The starting design is an antibody Fv that sits against the helices of a Coat F domain-containing protein from Bacillota. Every structure and every verdict on binding here comes from computation, with nothing measured.

Target sequence: MTLSTKDLNYLKDEMSWELLAFKKCHHYAQQCQDTQVKQMIDDIGRKHQRHYEQILQYLNANNTGGTQPNMPQ

Starting design: VH: QVQLVQSGAEVKKPGASVKVSCKASGYTRNNQQFNWVRQAPGQGLEWMGWIIPKLGLTNYAQKVQGRVTMTADTSTSTAYMDLRSLRSDDTAVYYCARTELINGVLVMRVWGQGTTVTVSS VL: DIVMTQTPLSLSVTPGQPASISCKSSQSLLDTDGNYRLYWYLQKPGQPPQLLIYKGSDRFSGVPDRFSGSGSGTDFTLKISRVEAEDVGIYYCMQDVGANATFGQGTKVEIK

A model of the two together, with the target as the first chain:
């Protein structure tokens, strides 16, 4: 019990933003014709995916009990 | 602690389809990313694509675009790879691999045992 | 796609001697976060690939320190300071900077 309810909600909210950003980047990269822009957008997207996974690892390590994974928006 | 168990070997004729399954067990998470990598006999590894089932996202390698469909069942943590219009050069061992975050990077770390698909007349 | 070229394609090494494998990419593997997205895998006979090195030089947990990765830009090297019998297999470099991940051709290492 090292994580307050308020801080838990902040982390969950941040996870949702990161996941949304990843999903949008993937969508735009799939539509991109310019290979350099596509690579840039894919790279940015992977950073958001990585941030999402970092927060999830932290939450799991802190035993937040019954925490549901964020759903895509 | 995560284990990936794949379906058994398949023998197919040219023009057919094959569907390989990959079940994750042990520690799992909702946004699992499954990669598919194949290896033709005596050849190197070839990445085919990935799926993140919970998000409904896929990314396919150009070489198999149009012939591959990756799906999953999130309730069973099982990913599927369906390869259509099989040719003899699709003969390979098909691996699934799960992406994990390790020290700030996303890495294909956990691999399934492989599924041999043989395409012959 | 980024082309990954390994040399040599085959090595026969006396036990206890060093081995060195080169991997060259058709373009820089530097990610915008300053890390190289270059990985080394070992595929032992009859087994799936296993991770050895990530970020060009970082050993994965449990990998013996006789394995070391180095390099930058487009040129990377895996070194085994003293080859042991358990090191037999095919070594692959891989990148995932581009939209599609790609592997080198593989380097078979065997004991002579």
């Amino acid at each position: 019990m090292t994580l307050s309810t308020k801080d838990l909600n902040y982390l969950k909210d941040e996870m949702s933003w990161e996941l949304l950003a990843f999903k949008k980047c993937h969508h735009y990269a799939q539509q991109c014709q310019d290979t350099q822009v596509k690579q840039m957008i894919d790279d940015i997207g992977r950073k958001h995916q990585r941030h999402y996974e970092q927060i999830l690892q932290y939450l799991n390590a802190n035993n937040t009990g019954g925490t549901q994974p964020n759903m895509p928006q | 602690q995560v284990q990936l168990v794949q379906s058994g070997a398949e023998v197919k004729k040219p023009g057919a389809s094959v569907k390989v399954s990959c079940k994750a067990s042990g520690y799992t998470r909702n946004n699992q990313q499954f990669n598919w990598v194949r290896q033709a006999p005596g050849q190197g590894l070839e990445w085919m694509g990935w799926i993140i089932p919970k998000l409904g996202l896929t990314n396919y390698a150009q070489k198999v675009q149009g012939r591959v469909t990756m799906t999953a069942d999130t309730s069973t943590s099982t990913a599927y790879m369906d390869l259509r219009s099989l040719r003899s050069d699709d003969t390979a061992v098909y691996y699934c691999a799960r992406t994990e975050l390790i020290n700030g990077v996303l890495v294909m770390r956990v691999w399934g045992q492989g599924t041999t698909v043989t395409v012959s007349s | 796609d980024i082309v990954m070229t390994q040399t040599p394609l085959s090595l026969s090494v006396t036990p206890g001697q060093p081995a060195s494998i080169s991997c060259k990419s058709s373009q820089s593997l530097l990610d915008t976060d300053g890390n190289y997205r270059l990985y080394w895998y070992l595929q032992k006979p009859g087994q799936p690939p296993q991770l050895l090195i990530y970020k060009g030089s970082d050993r994965f947990s449990g990998v013996p320190d006789r394995f070391s990765g180095s390099g930058s830009g487009t040129d990377f090297t895996l070194k085994i300071s003293r080859v042991e019998a358990e090191d037999v297999g095919i070594y692959y470099c891989m990148q995932d900077v581009g939209a599609n991940a790609t592997f080198g051709q593989g380097t078979k290492v065997e004991i002579k």

Binder residues are marked HC (heavy chain) or LC (light chain), numbered sequentially along each chain; unmarked residues belong to the target. HC Trp50, HC Ile52, HC Leu55 and HC Leu57 cover a target patch made of Leu19, Phe22, Lys23 and His26. HC Leu101 and HC Leu106 lie along the stretch from Gln49 to Gln57, while the light chain faces the charged Asp43, Arg46, Lys47 and Arg50. Each mutant is compared with the incumbent, the best design so far, and its edits are carried forward only if it takes that place.

What happens with LC Val97→Leu?

Result: Predicted binding is essentially unchanged, and the starting design stays. This CDR-L3 residue hydrogen-bonds to target Arg46 through the backbone, and the bond survives the longer side chain.

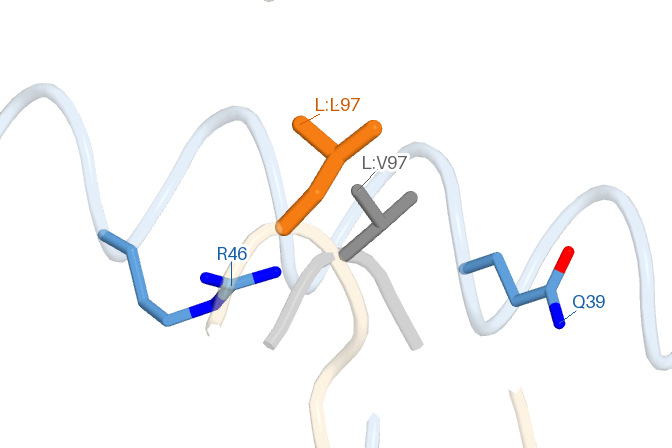
LC Val97→Leu near target Gln39 and Arg46, with the old side chain in gray, the new one in orange and target residues in blue. In every panel, a dashed line is a polar contact in that particular model; only those that persist from model to model count as bonds in the text.

How does HC Leu106→Trp fare?

Result: Predicted binding is greatly reduced. The leucine, in CDR-H3, rests against target Gln49, Arg50 and Glu53, whereas the mutant cannot be placed reliably on the target. Tryptophan's double ring may be too bulky for this spot.

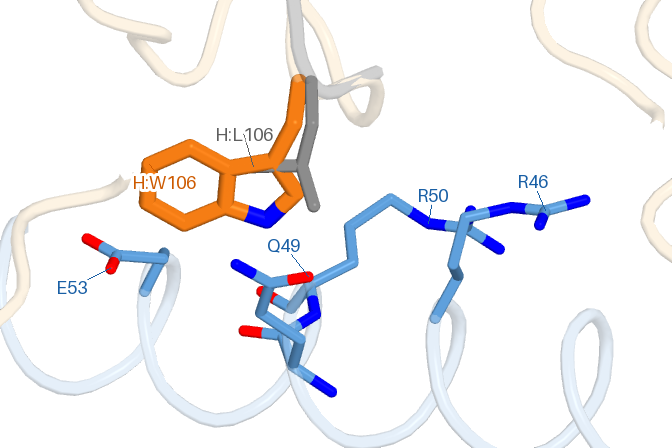
HC Leu106→Trp, overlaid on the incumbent's pose, with target Arg46, Gln49, Arg50 and Glu53.

What does reversing a charge with LC Asp31→Lys do?

Result: It leaves predicted binding about the same, and the edit is dropped. The CDR-L1 aspartate pairs with target Lys47 but sits near the like-charged Asp43. Lysine pairs with Asp43 instead, so one salt bridge may simply stand in for another.

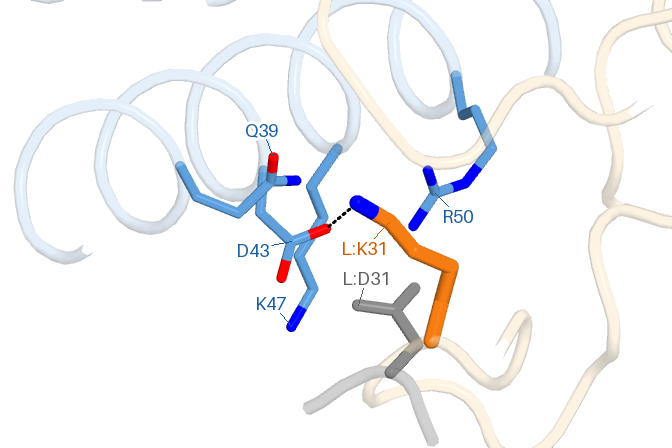
LC Asp31→Lys with target Gln39, Asp43, Lys47 and Arg50.

And LC Asp96→Trp, in CDR-L3?

Result: Predicted binding is reduced. The aspartate has a backbone hydrogen bond with target Arg46, and the mutant's contacts are too uncertain to read. A large neutral ring plausibly suits the arginine's surroundings less well than a small acid.

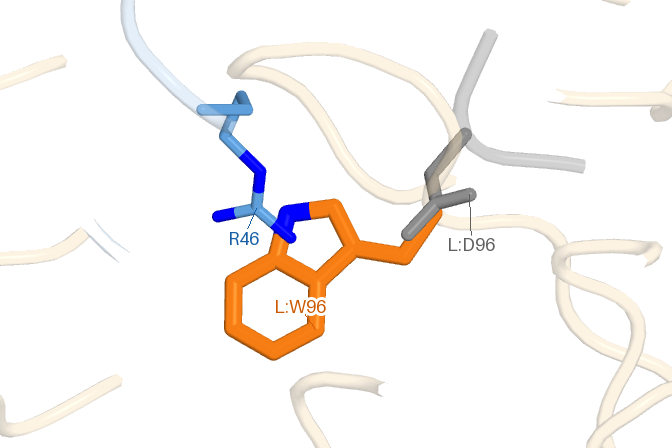
LC Asp96→Trp beside target Arg46.

What follows from LC Thr32→His?

Result: There is little change in predicted binding, so the threonine stays. It hydrogen-bonds to target Asp43 and Lys47, while histidine bonds to Asp43 and leans against both that residue and Met40. The added packing may only offset the lost bond to Lys47.

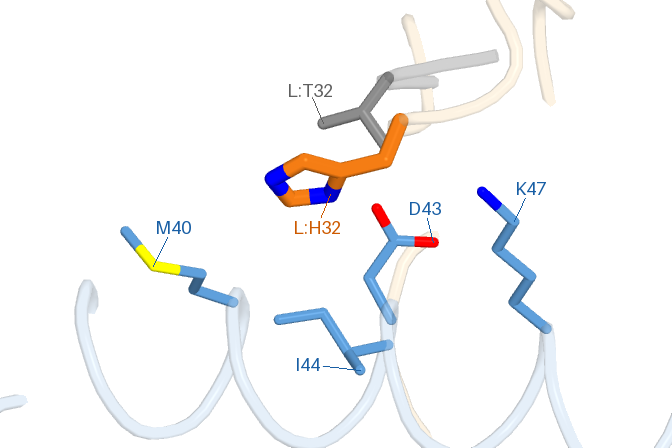
LC Thr32→His among target Met40, Asp43, Ile44 and Lys47.

Turning to CDR-H2, what about HC Lys54→Met?

Result: Predicted binding holds roughly level, and the incumbent remains. Neither side chain makes lasting contact with the target in this design, which probably explains why removing the charge matters so little.

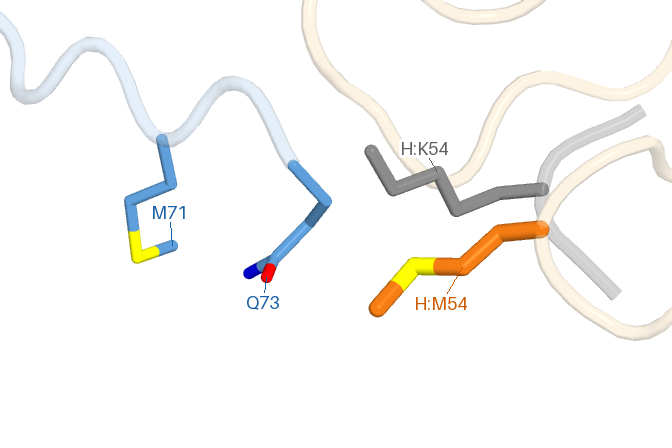
HC Lys54→Met with target Met71 and Gln73.

What comes of HC Asn30→Asp + HC Gly104→Val + LC Asp31→Asn + LC Arg37→Lys?

Result: Predicted binding is sharply reduced. In the incumbent, HC Asn30 only grazes target Pro69, HC Gly104 has a backbone hydrogen bond to Arg50, LC Asp31 pairs with Lys47, and LC Arg37 lies near the similarly positive Arg46 and Arg50. The mutant yields no dependable arrangement, and the loss cannot be assigned to any single edit.

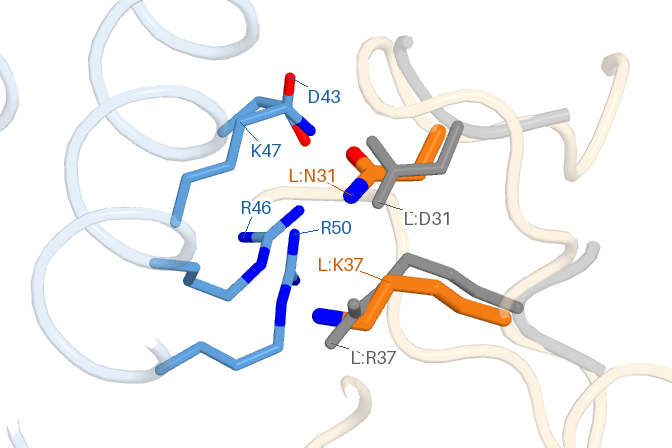
LC Asp31→Asn + LC Arg37→Lys, overlaid on the incumbent's pose, with target Asp43, Arg46, Lys47 and Arg50.

How does the pair HC Tyr27→Leu + HC Leu55→Val do?

Result: The pair reduces predicted binding. HC Tyr27 hydrogen-bonds to target Asn60, which a leucine side chain cannot do, and HC Leu55 touches Leu19 and Phe22. Either edit could be responsible, and the mutant's placement is too doubtful to tell which.

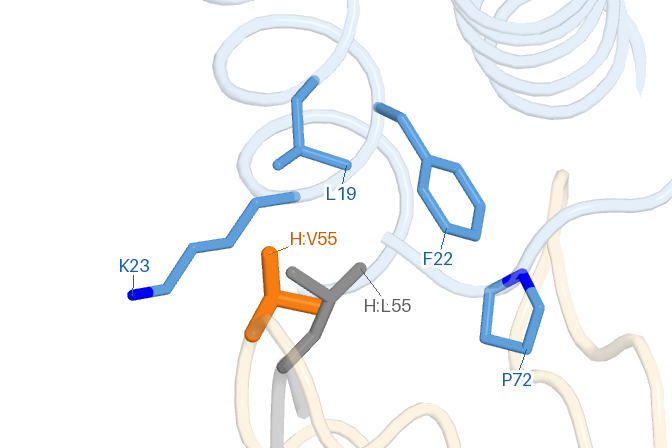
HC Leu55→Val with target Leu19, Phe22, Lys23 and Pro72.

What is the effect of HC Gln33→Arg, in CDR-H1?

Result: This mutant has much reduced predicted binding. The glutamine hydrogen-bonds to target Gln49, and with arginine the complex cannot be modelled convincingly. A longer, positive side chain may fit poorly against a helix that already carries Arg46 and Arg50.

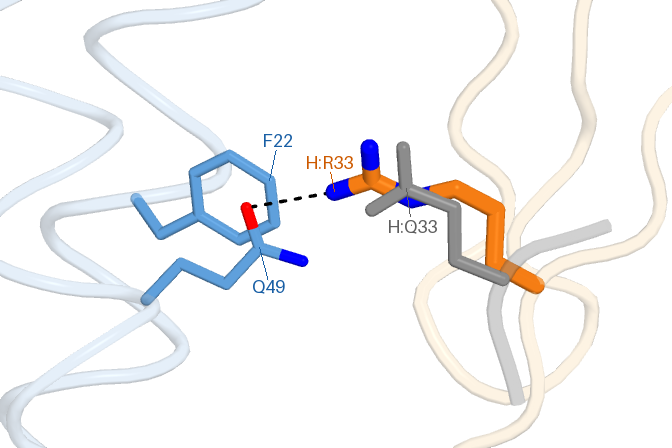
HC Gln33→Arg near target Phe22 and Gln49.

Where does HC Thr58→Val lead?

Result: Predicted binding is practically unchanged, and the starting design is still the incumbent. The hydrogen bond from this position to target His26 uses the backbone and persists with valine, so the threonine hydroxyl appears dispensable.

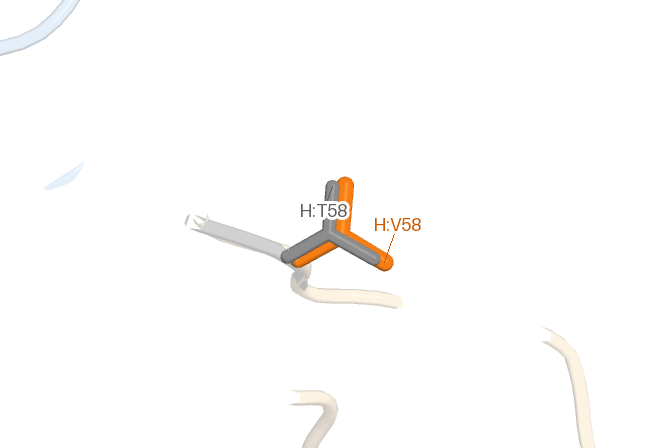
HC Thr58→Val, with no target residue close enough to draw.

What does HC Gly104→Asp do in CDR-H3?

Result: Predicted binding is improved, and this mutant becomes the incumbent. The backbone hydrogen bond to target Arg50 remains. Elsewhere the light chain gains packing against Gln39 and Asp43, while the heavy chain loses hydrogen bonds to target Tyr52, Gln57 and Asn60. A negative charge near Arg50 may help, but no salt bridge appears, and the contacts do not fully explain the gain.

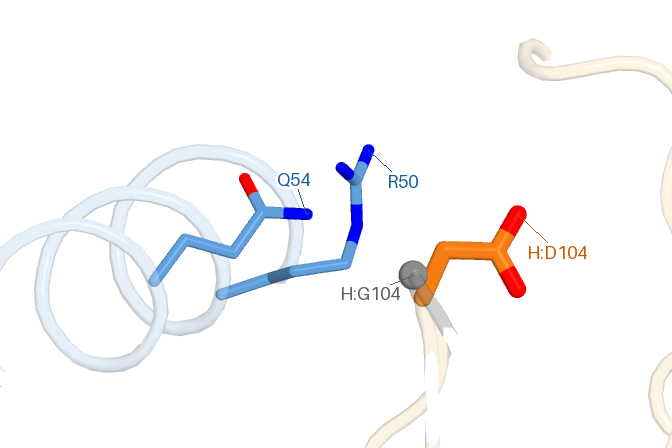
HC Gly104→Asp beside target Arg50 and Gln54.

What about HC Asp104→Ile + LC Asp33→Gly + LC Asp96→Ser + LC Gly98→Leu?

Result: Predicted binding is greatly reduced. Before the edits, HC Asp104 and LC Asp33 engage target Arg50, by a backbone hydrogen bond and a salt bridge respectively, while LC Asp96 and LC Gly98 have backbone bonds with Arg46. The mutant has no trustworthy placement. Removing three acids from a surface facing positive residues is a plausible cause, though no edit is isolated.

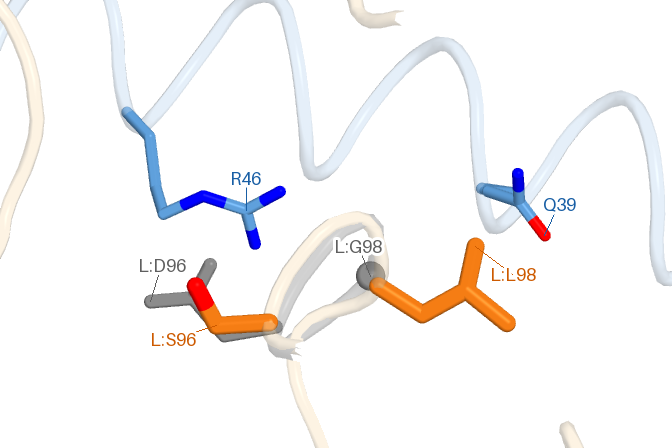
LC Gly98→Leu + LC Asp96→Ser, overlaid on the incumbent's pose, with target Gln39 and Arg46.

One side chain shrinks and another grows in HC Leu55→Ala + HC Leu106→Phe: what happens?

Result: Together they improve predicted binding, and both are kept. HC Ala55 touches target Phe22 and Lys23, where the leucine touches Leu19 and Phe22. HC Phe106 retains the packing against Gln49, Arg50 and Glu53. Its flat ring may lie well along these long side chains without tryptophan's bulk, but the credit belongs to the pair.

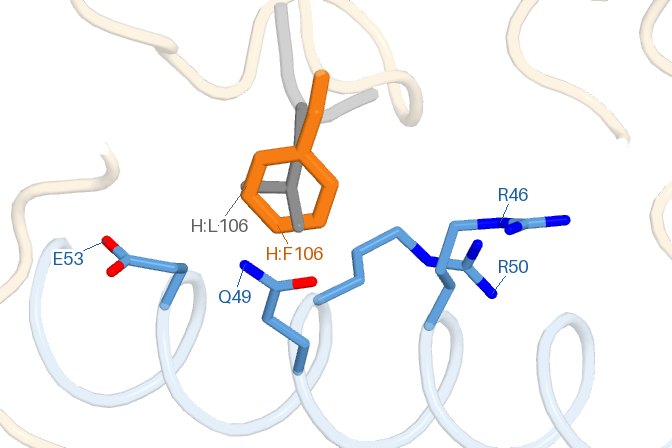
HC Leu106→Phe with target Arg46, Gln49, Arg50 and Glu53.

How does HC Ile52→Tyr compare?

Result: With improved predicted binding, it takes over as the incumbent. Isoleucine contacts only target Phe22. Tyrosine keeps that contact, reaches Gln49 and hydrogen-bonds to Glu53. A ring tipped with a hydroxyl seems well matched to this border between hydrophobic and polar surface.

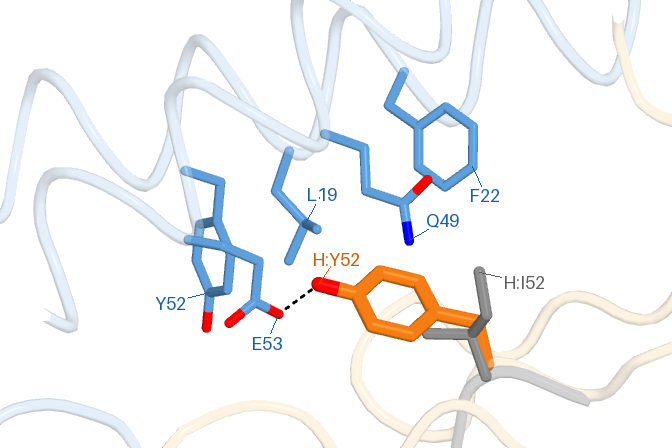
HC Ile52→Tyr among target Leu19, Phe22, Gln49, Tyr52 and Glu53.

What does HC Lys54→Ile do in this setting?

Result: Predicted binding barely moves, and the incumbent stands. By now the lysine lies against target Tyr52 and forms a salt bridge with Glu53. Isoleucine touches target Leu19 and Tyr52, while HC Arg29 picks up the bridge to Glu53, so the exchanges may balance.

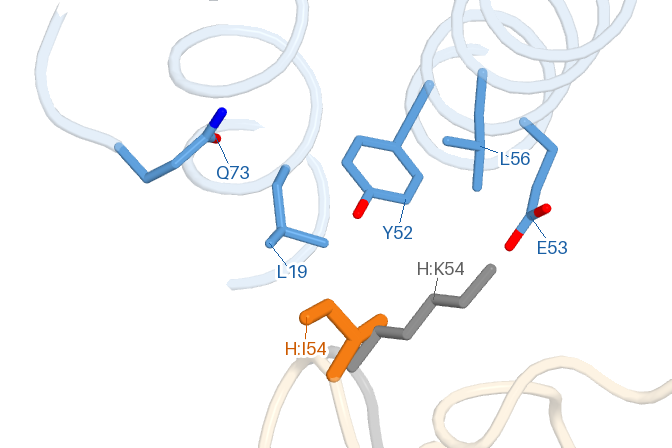
HC Lys54→Ile with target Leu19, Tyr52, Glu53 and Leu56.

What if CDR-L3 gains a side chain through LC Gly98→His?

Result: Predicted binding is effectively unchanged, so the incumbent keeps its glycine. Histidine preserves the backbone bond with target Arg46 and adds packing and hydrogen bonds to Gln39 and Asp43. The contacts alone do not explain the flat outcome; the cost of stripping water from polar groups may cancel their benefit.

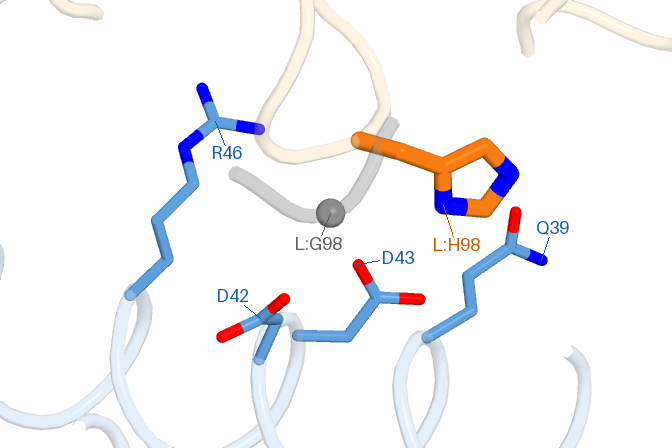
LC Gly98→His with target Gln39, Asp42, Asp43 and Arg46.

How does HC Lys54→Ile + HC Leu57→Ala turn out?

Result: Predicted binding stays about level, and the incumbent is retained. HC Ile54 again trades the bridge to target Glu53 for contact with Leu19. HC Leu57 covers Phe22, Lys23 and His26, whereas alanine reaches only His26, suggesting that the leucine's full bulk is not needed.

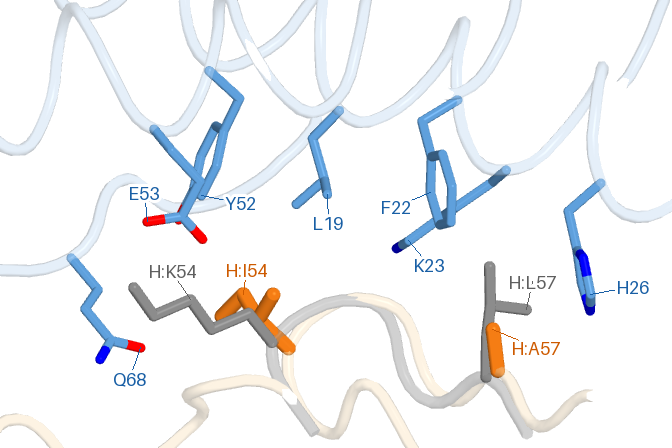
HC Lys54→Ile + HC Leu57→Ala with target Leu19, Phe22, Lys23, His26, Tyr52 and Glu53.

What happens with HC Lys54→Ile + HC Leu57→Ala + LC Gly98→His + LC Ala99→Met?

Result: Predicted binding is improved, and all four edits enter the incumbent. HC Ile54 rests on target Leu19 and Tyr52, and HC Ala57 on Phe22 and His26. LC His98 gives up the backbone bond with Arg46 but touches Gln39 and hydrogen-bonds to Asp43. LC Met99 extends alanine's contact with Asp42 to Arg46 as well. The other three edits make little difference in the earlier mutants, which points to the methionine, but it is never tried alone and the gain may need the combination.

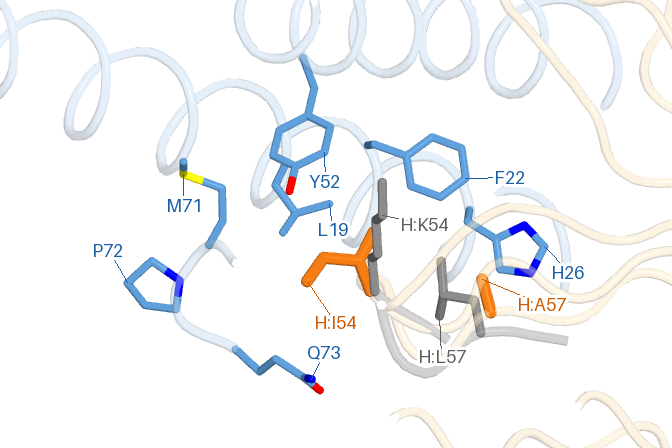
HC Lys54→Ile + HC Leu57→Ala with target Leu19, Phe22, His26 and Tyr52.

This mutant is the best design overall, with predicted binding greatly improved over the start. It carries HC Ile52→Tyr + HC Lys54→Ile + HC Leu55→Ala + HC Leu57→Ala + HC Gly104→Asp + HC Leu106→Phe + LC Gly98→His + LC Ala99→Met.

Final design: VH: QVQLVQSGAEVKKPGASVKVSCKASGYTRNNQQFNWVRQAPGQGLEWMGWIYPIAGATNYAQKVQGRVTMTADTSTSTAYMDLRSLRSDDTAVYYCARTELINDVFVMRVWGQGTTVTVSS VL: DIVMTQTPLSLSVTPGQPASISCKSSQSLLDTDGNYRLYWYLQKPGQPPQLLIYKGSDRFSGVPDRFSGSGSGTDFTLKISRVEAEDVGIYYCMQDVHMNATFGQGTKVEIK

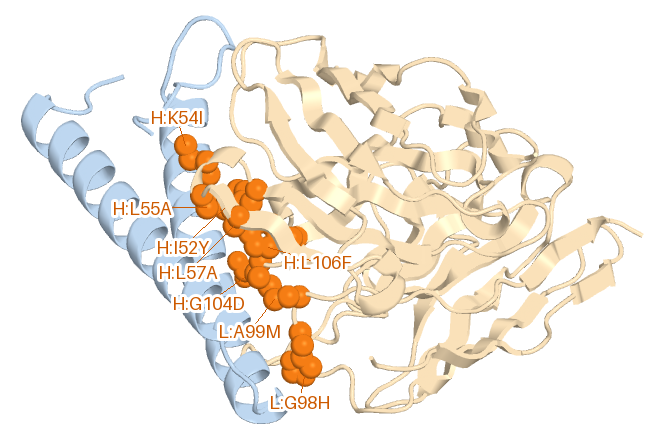
The whole final complex, with the target in pale blue, the binder in pale orange and the side chains that differ from the start as orange spheres.

What, then, does this target want from a binder? Along its helix from Arg46 to Gln57, the predictions favor hydrophobic side chains laid against long polar ones, as HC Leu101 and HC Phe106 are. Beside them they favor polar partners: a neutral HC Gln33 for Gln49, and an acidic HC Asp104, which ends up hydrogen-bonded to Gln54. HC Tyr52 links this helix to Phe22, with a ring for packing and a hydroxyl for Glu53. Over Leu19, Phe22 and His26, the favored cover is nonpolar and mixed in size, with HC Trp50 and HC Ile54 alongside the small HC Ala55 and HC Ala57.

On the charged side, the favored design keeps LC Asp33 paired with Lys47 and Arg50, and holds Arg46 through backbone bonds at LC Asp96 and LC Val97. It adds, as part of a combination, the polar LC His98 against Gln39 and Asp43 and the flexible, nonpolar LC Met99 against Asp42 and Arg46.

The predictions disfavor tryptophan at HC 106 or LC 96, arginine at HC 33, and the pairing of HC Leu27 with HC Val55. They also disfavor the combinations that put valine or isoleucine at HC 104 while removing light-chain acids. Extra contacts alone are a poor guide, since a side chain can gain them and leave predicted binding unchanged.